User: What surface does this minibinder cover on its target, a flowering-plant profilin?

Target sequence: ADASSGDPVLRLAARPAPLFIPRPSPAYVSATTTTTTTTRDRSSPDRRRSPSGHSSSKPPPDGRMSWQTYVDEHLMCEIEGHHLTSAAIIGHDGTVWAQSAAFPSFKPEEMANIMKDFDEPGFLAPTGLFLGPTKYMVIQGEPGAVIRGKKGSGGVTVKKTGQALVIGIYDEPMTPGQCNMVVERLGDYLVEQGL

Starting binder sequence: DGARERLERRRRELIELAKYLRSRFAALDAAGSVSAEAMRLVDEFYEDAMDYLTSEDKTISMMEQMVDGLIRAIRRLQ

In silico complex, binder last:
């Protein structure tokens, strides 16, 4: 069989269909929904950090906030009338920094495989993205930065930062775009903060 | 009206593309050029895409992304 790059299936598969058009709106980039208080973030004592000590990972950029506060207030928040089904912030090694109550239990290898796809884009494409009980078809992402999966009416967005993965799981009525927006804006903010 | 017509036209096009992709991969399987496990994976992703394409609440963008996901899987499984 001729499996070279000239294979008709590969040529058809590589053809840039309208499907490759970027997401409808990049305007969501700013963290406009006041993810952090503006100027008081330096005054709080260290005590506010200990409640998130379950993972004892890197401190969040605003010392007044725990990682759980980021999940509860900036991922599980209402977006255009809807909410993520669940969310988490997880270190690159699979250590949970914080998660919502409904976030699925997952195996260490599931996070390792996600990290491998960030290092080698396309790694998950042939097998799917496993996260807990669900296997998602990998759909258009951003190599090295964002992995997106779809299953039925729901899906998942995984945003990689320098030290963490910001993960949101949605189902209808939340749309894929709304999930992407809320997950990626927090992830972008953390990247800007050196996390 | 016109938006519904565009949606249905694109849906039909993407269904035919997905069927074509699966058919070509099945031919590779029959020729012994891919593994049985690869064929099972392509079938699973094909069904996922077809389920979305026949669902009620679909958009052109996501239909295209589902078929693109099938394409990306096929490229890796060959």
């Amino acid at each position: 069989a001729d499996a070279s790059s000239g294979d008709p299936v590969l040529r058809l598969a590589a053809r840039p269909a309208p499907l490759f058009i970027p997401r409808p709106s990049p305007a969501y980039v700013s963290a406009t929904t006041t993810t952090t208080t503006t100027t008081r973030d330096r005054s709080s004592p260290d005590r506010r950090r200990s409640p998130s000590g379950h993972s004892s990972s890197k401190p969040p950029p605003d010392g007044r906030m725990s990682w759980q506060t980021y999940v509860d207030e900036h991922l599980m928040c209402e977006i255009e009338g809807h909410h993520l089904t669940s969310a988490a912030i997880i270190g690159h090694d699979g250590t949970v920094w914080a998660q919502s109550a409904a976030f699925p239990s997952f195996k260490p290898e599931e996070m390792a495989n996600i990290m491998k796809d960030f290092d080698e884009p396309g790694f998950l494409a042939p097998t799917g993205l496993f996260l807990g009980p669900t296997k998602y078809m990998v759909i258009q992402g951003e190599p090295g930065a964002v992995i997106r999966g779809k299953k039925g009416s729901g899906g998942v967005t995984v945003k990689k930062t320098g030290q963490a993965l910001v993960i949101g799981i949605y189902d209808e009525p939340m749309t894929p775009g709304q999930c992407n927006m809320v997950v990626e804006r927090l992830g972008d903010y953390l990247v800007e903060q050196g996390l | 009206d016109g938006a519904r017509e565009r949606l249905e036209r694109r849906r039909r096009e993407l269904i035919e593309l997905a069927k074509y992709l699966r058919s070509r991969f099945a031919a590779l399987d029959a020729a012994g050029s891919v593994s049985a496990e690869a064929m099972r994976l392509v079938d699973e992703f094909y069904e996922d895409a077809m389920d979305y394409l026949t669902s009620e609440d679909k958009t052109i963008s996501m239909m295209e992304q589902m078929v693109d996901g099938l394409i990306r899987a096929i490229r890796r499984l060959q």

Reply: It covers a helical patch around target Pro126 and Thr127 and the neighboring strands and loops, where nonpolar Met137 and Ile139 lie among Lys135, Gln140 and Lys150. The binder meets this surface with its second and third helices. All structures and binding outcomes here are computed from models, not measured.

User: The first step is E44Q+E64W. Binder Glu44, in helix 2, forms a salt bridge with target Lys135, while Glu64, in helix 3, has no lasting target contact. Is a gain in affinity predicted?

Reply: No, predicted affinity falls sharply, and the variant cannot be placed reliably. Neutral glutamine cannot keep the salt bridge, which may matter, but the tryptophan could also be responsible.

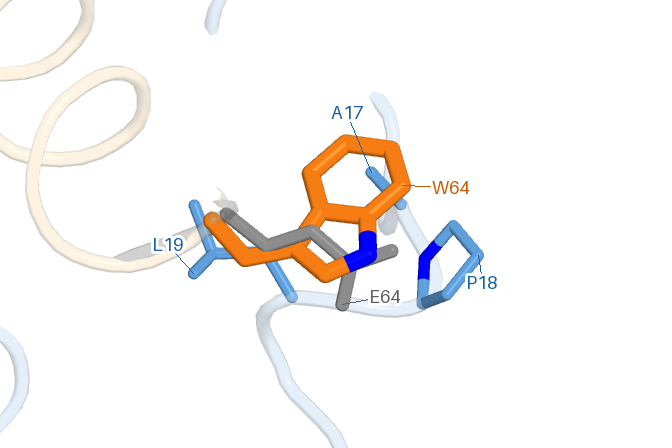
E64W near target Ala17, Pro18 and Leu19, overlaid on the earlier pose, with the old side chain gray, the new one orange and target residues blue. Only one of the repeated predictions is pictured each time, with dashes for its possible hydrogen bonds; only those that persist from model to model count as bonds in the text.

User: Binder Asp57 sits in a loop, close to the like charge of target Glu172. Following D57K, how does the binder compare with the start?

Reply: It is predicted to bind far worse, with no dependable binding arrangement. Reversing the charge should in principle relieve repulsion, so the local contacts do not explain this.

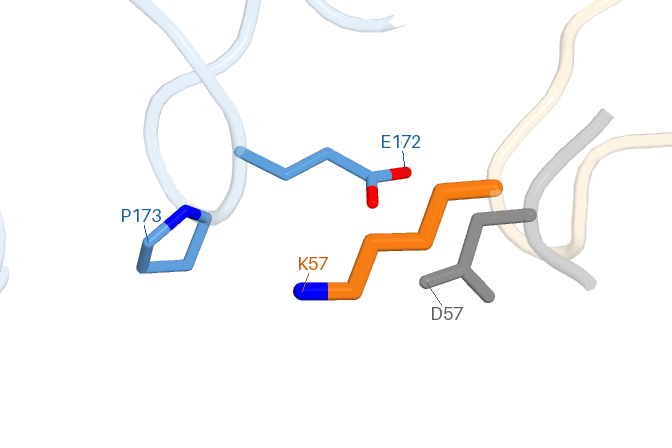
D57K beside target Glu172 and Pro173.

User: Binder Leu17, in helix 1, makes no consistent contact with the target. What is the expected outcome of L17Y?

Reply: Probably much weaker binding. Tyrosine finds no stable partner on the target either, yet the binder shifts. The larger ring may disturb how the binder's own helices fit together.

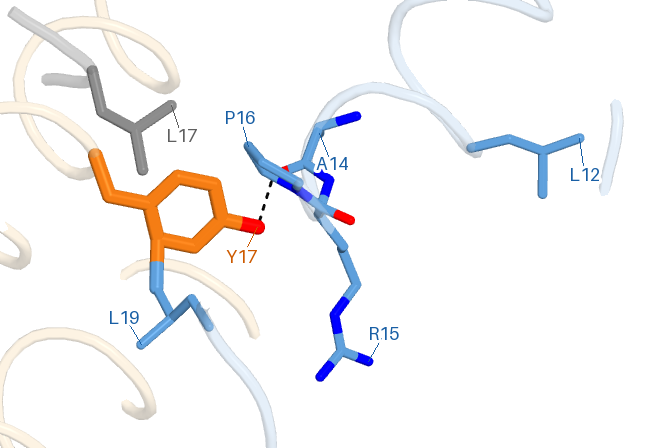
L17Y with target Leu12, Ala14, Arg15, Pro16 and Leu19.

User: Binder Arg75, in helix 3, also lacks a regular target contact. Does R75P reduce predicted affinity?

Reply: Yes, greatly, and the binder's placement becomes uncertain. Proline lacks the backbone hydrogen that a helix uses for hydrogen bonding, so it probably distorts the turn carrying binder Arg76 and Leu77, which both rest on target Pro126.

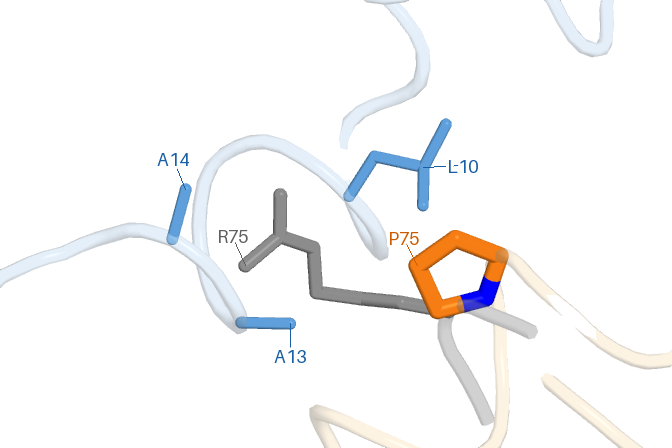
R75P overlaid on the earlier pose, near target Leu10, Ala13 and Ala14.

User: Y52N+E64W changes binder Tyr52, which grazes target Lys150 and Gly152 from helix 2, along with the noncontacting Glu64. Does this pair gain affinity in the model?

Reply: No, modeled affinity drops steeply, and no clear pose emerges. Losing the aromatic ring may cost packing, but both variants with binder Trp64 fare badly and neither isolates its effect.

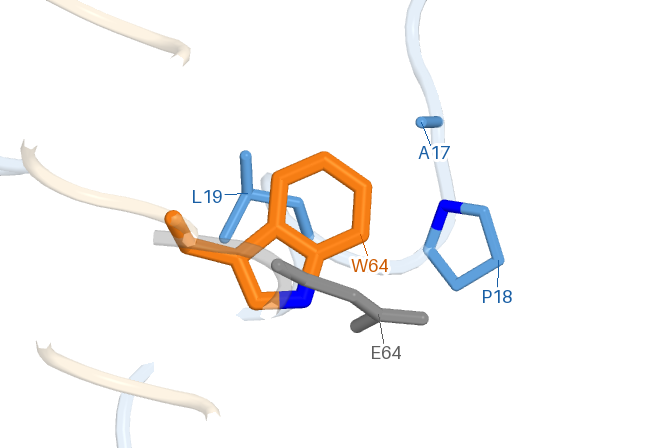
E64W from this pair, overlaid on the earlier pose near target Ala17, Pro18 and Leu19.

User: Binder Phe45, in helix 2, lies against target Pro126, Thr127, Gly128 and Met137, while binder Arg75 has no regular partner. How does F45S+R75W compare with the start?

Reply: Predicted binding is far worse, without a trustworthy pose. Serine may be too short to engage this patch, though the bulky tryptophan could share the blame. The start remains the current lead.

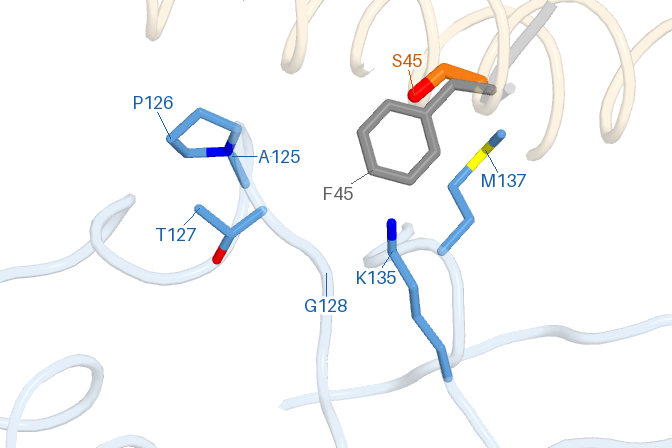
F45S overlaid on the earlier pose, with target Pro126, Thr127, Gly128 and Met137.

User: What is the expected outcome of F45N, which replaces that same ring with a small amide?

Reply: Probably improved binding, and this becomes the current lead. Binder Asn45 hydrogen-bonds to the backbone of target Pro126 and still touches Met137. The pose shifts, bringing binder Leu41 onto target Thr127, while binder Asp48 moves its salt bridge from target Lys151 to Lys135 and meets Met137. The backbone bond and the new seating plausibly outweigh the lost ring.

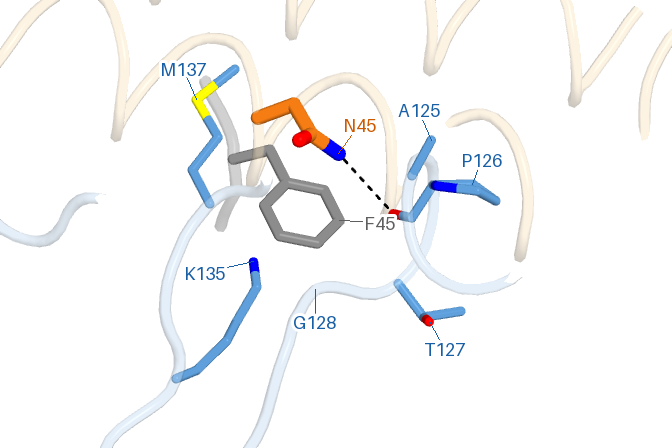
F45N with target Pro126, Thr127, Lys135 and Met137.

User: In this lead, binder Leu70 in helix 3 just brushes target Met137. Does L70K lower predicted affinity?

Reply: Yes, severely, and the model settles on no reliable complex. Lysine probably puts a charge into nonpolar surroundings, whether between the binder's helices or beside the target methionine.

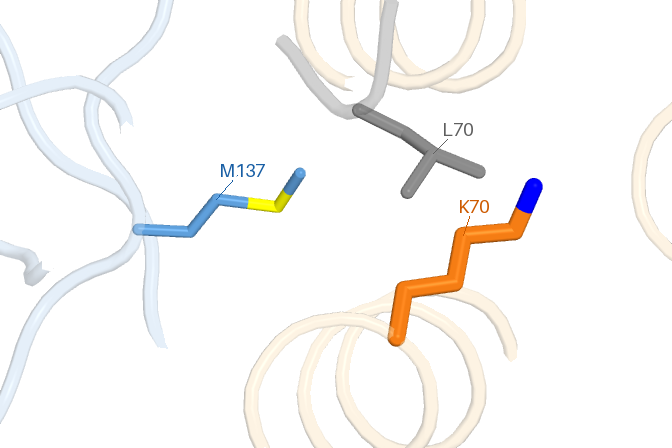
L70K overlaid on the earlier pose, beside target Met137.

User: Binder Leu28, in helix 1, has no persistent target contact, and Tyr52 skims target Lys150 and Gly152. Is L28I+Y52Q predicted to gain affinity?

Reply: No, a large loss is predicted, with the placement unresolved. This again swaps the tyrosine ring for an amide, suggesting that the ring matters, but beta-branched isoleucine might also unsettle helix 1.

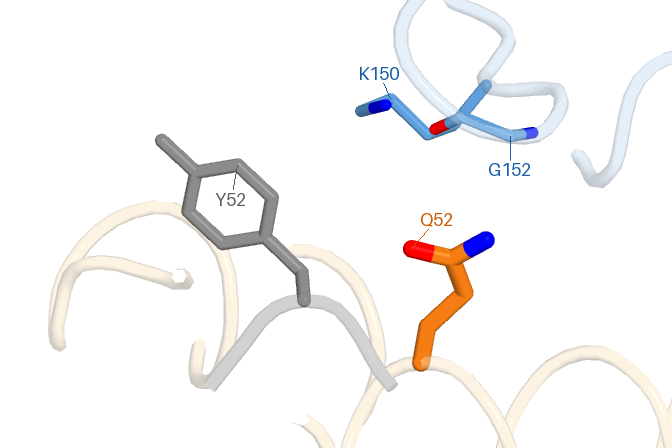
Y52Q near target Lys150 and Gly152.

User: Binder Leu41, in helix 2, now leans on target Thr127. Following L41K, how does the binder compare with the current lead?

Reply: It binds far worse in the prediction and has no well-defined pose. Charged lysine is costly to pull out of water, so it is probably a poor substitute in this close nonpolar contact.

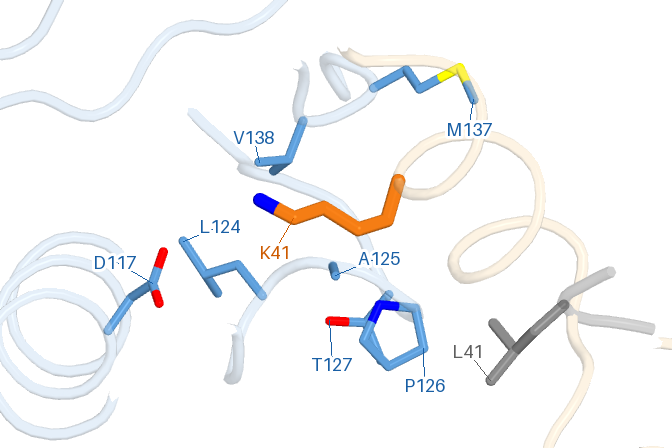
L41K overlaid on the earlier pose, near target Ala125, Pro126, Thr127 and Met137.

User: Binder Arg24, in helix 1, lightly touches target Leu10, and binder Asn45 engages target Pro126 and Met137. What is expected of R24W+N45Y?

Reply: Probably greatly diminished binding. Binder Trp24 meets target Pro8, and Tyr45 bonds to the backbone of target Ala125 and Gly128 while still touching Met137. In the shifted pose, binder Gln65 and Asp68 gain contacts with target Gln140, but binder Leu41, Asp48 and Ala73 lose their links to target Thr127, Lys135 and Pro126, respectively. Those losses may outweigh the gains, and either large ring could be the cause.

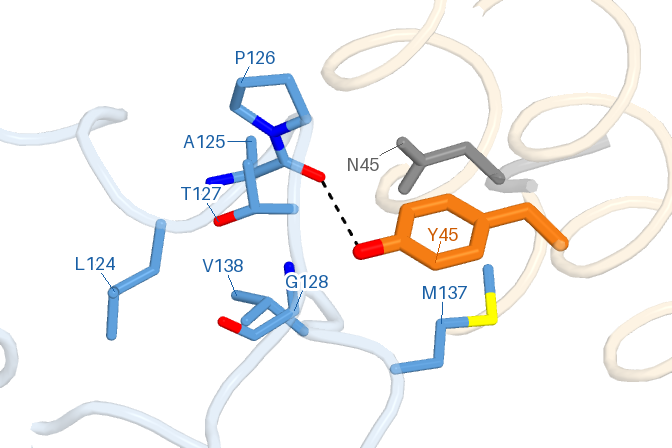
N45Y with target Ala125, Pro126, Gly128 and Met137.

User: Binder Ala49, in helix 2, only just reaches target Met137, and binder Asp57 remains near target Glu172. Does A49V+D57K reduce predicted affinity?

Reply: No, it raises predicted affinity, and both substitutions join F45N in the current lead. The binder shifts, with Val49 against target Met137 and Lys57 against target Glu172. Fuller nonpolar packing and relief of repulsion could both help. However, D57K alone fares badly in the starting design, so any benefit from lysine seems to depend on context, and valine is not tested alone.

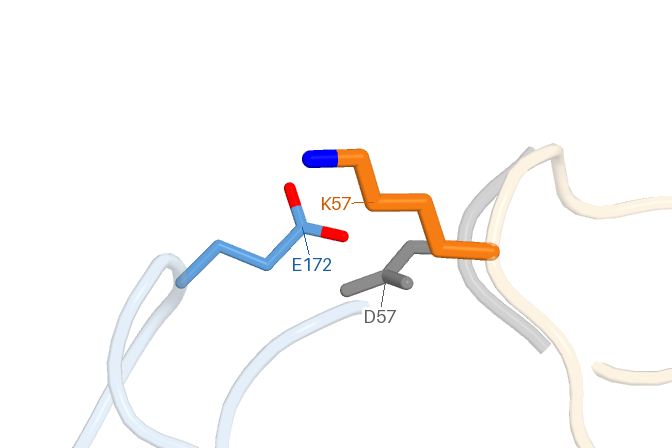
D57K beside target Glu172.

User: Binder Tyr52 now rests on target Lys150. Binder Arg76, in helix 3, bonds to the backbone of target Gly122 and lies against it and Pro126. Is Y52F+R76H a predicted gain?

Reply: No, predicted affinity decreases. Phe52 only grazes target Lys150 and Gly152, and His76 keeps the packing without the hydrogen bond. Binder Asp48 also leaves target Met137. A looser fit may explain the decline, but the two substitutions cannot be separated here.

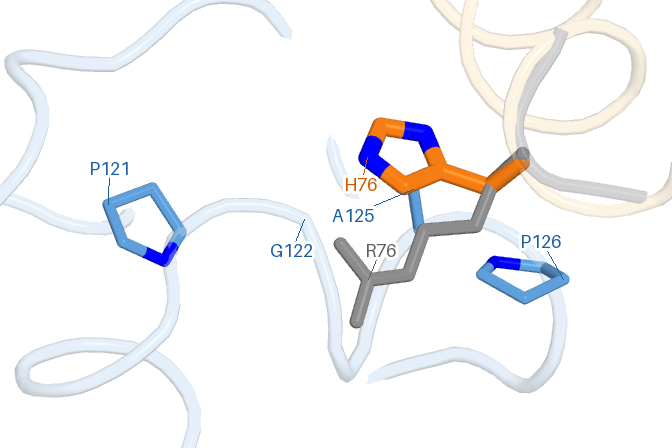
R76H near target Gly122, Ala125 and Pro126, with the old binder overlaid on the new pose.

User: With R76K alone, replacing that same backbone-bonding arginine, how does the binder compare with the current lead?

Reply: It is predicted to bind comparably, so the lead keeps arginine. Lysine lies along target Gly122 and Pro126 without the hydrogen bond, which suggests that this bond adds little.

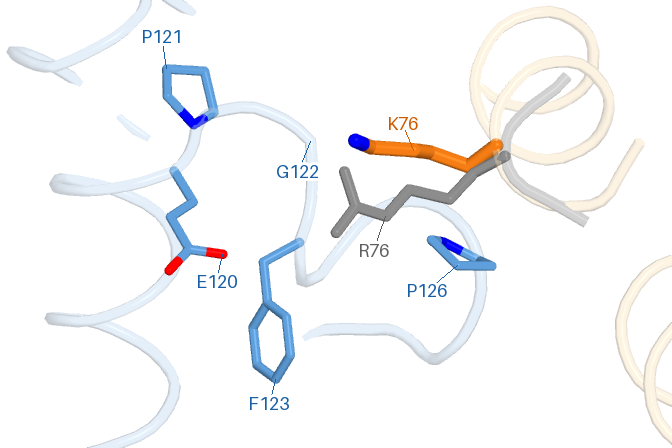
R76K with target Pro121, Gly122, Phe123 and Pro126.

User: What is the expected outcome of R76S, which shortens the side chain facing target Gly122 and Pro126?

Reply: Probably unchanged binding, and the lead stands. Serine retains only the Pro126 contact, while binder Ala73 loses its own contact with that residue. The position seems tolerant, hinting that the decline with Y52F+R76H comes from Y52F or something particular to histidine.

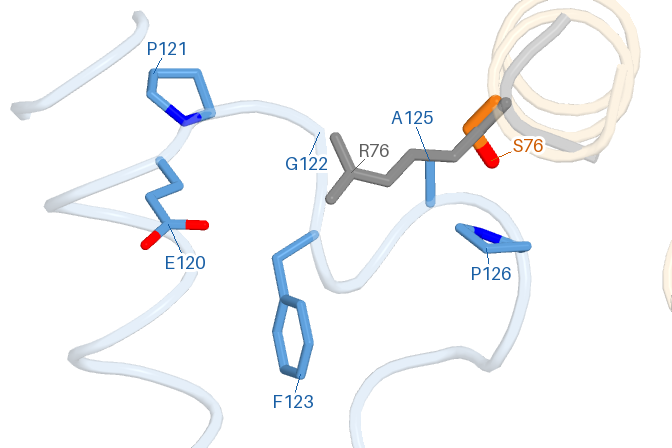
R76S with target Gly122, Phe123, Ala125 and Pro126.

User: Binder Gly69, in helix 3, sits in glancing contact with target Met137 and Val138. Does G69Y reduce modeled affinity?

Reply: Yes, by a wide margin, leaving no credible docking arrangement. Glycine probably lets the helix approach the target strand so closely that a tyrosine ring has no room.

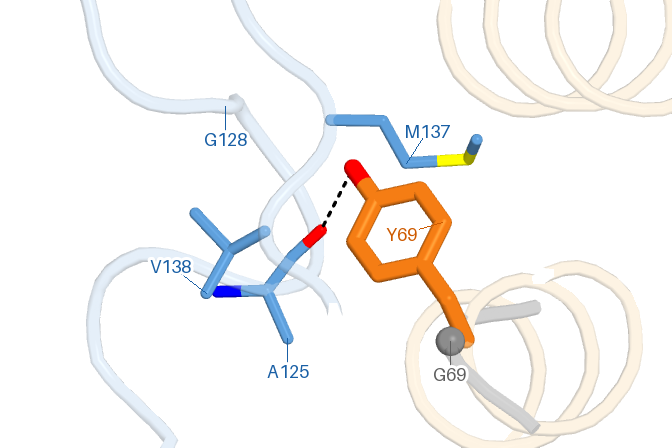
G69Y with target Ala125, Gly128, Met137 and Val138.

User: Binder Arg72, in helix 3, lies against target Gln140. Is R72V predicted to be a gain-of-affinity substitution?

Reply: Yes, predicted affinity improves, making this the current lead. Val72 settles on target Ala125. Binder Leu41 gains target Pro126, and binder Gln65 gains target Ile139 plus a backbone-to-backbone hydrogen bond with Gln140, although binder Asp48 loses its salt bridge to target Lys135. The compact nonpolar side chain may let the helix seat more snugly.

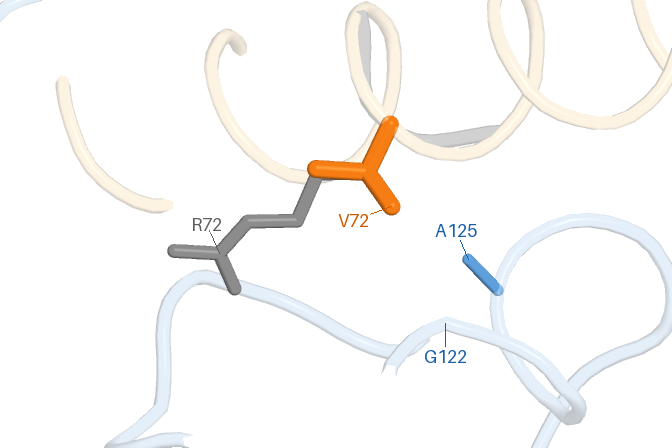
R72V near target Gly122 and Ala125, with the old binder overlaid on the new pose.

User: Which design ranks highest overall?

Reply: The one carrying F45N+A49V+D57K+R72V. It is predicted to bind far better than the start, and its interface is modeled with confidence.

Its sequence: DGARERLERRRRELIELAKYLRSRFAALDAAGSVSAEAMRLVDENYEDVMDYLTSEKKTISMMEQMVDGLIVAIRRLQ

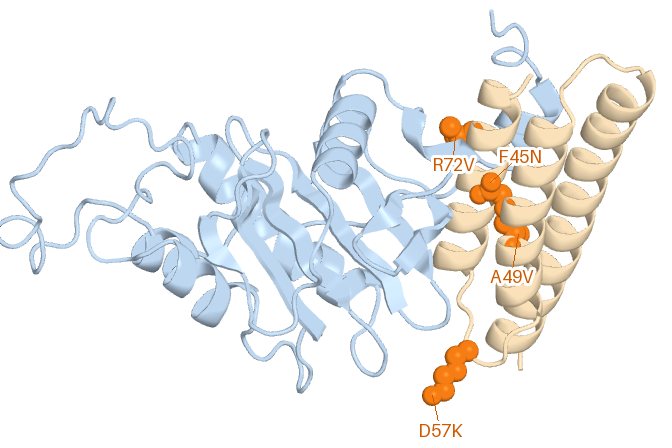
The whole final complex, with the target pale blue, the binder pale orange and side chains that differ from the start as orange spheres.

User: What does this target want from a binder?

Reply: The predictions favor compact side chains over target Ala125, Pro126, Thr127 and Met137. On binder helix 2, that means nonpolar Leu41 and Val49, with an amide at position 45 to reach the backbone of target Pro126. Alongside them, binder Glu44 pairs with target Lys135, and binder Asp48 touches target Met137.

On helix 3, the favored design puts small nonpolar Val72 and Ala73 on target Ala125, and Leu77 on target Pro126. Binder Met62 and Met66 cover target Ile139 and Lys150, while binder Gln65 and Asp68 meet target Gln140, though none of these four is varied. Binder position 76 accepts arginine, lysine or serine, and Lys57 is favored only in company with Asn45 and Val49.

Within the binder, the predictions argue against lysine at 41 or 70, tyrosine at 17 or 69, and proline at 75. Keeping Tyr52 and Glu64 also looks prudent, although that evidence comes only from paired substitutions.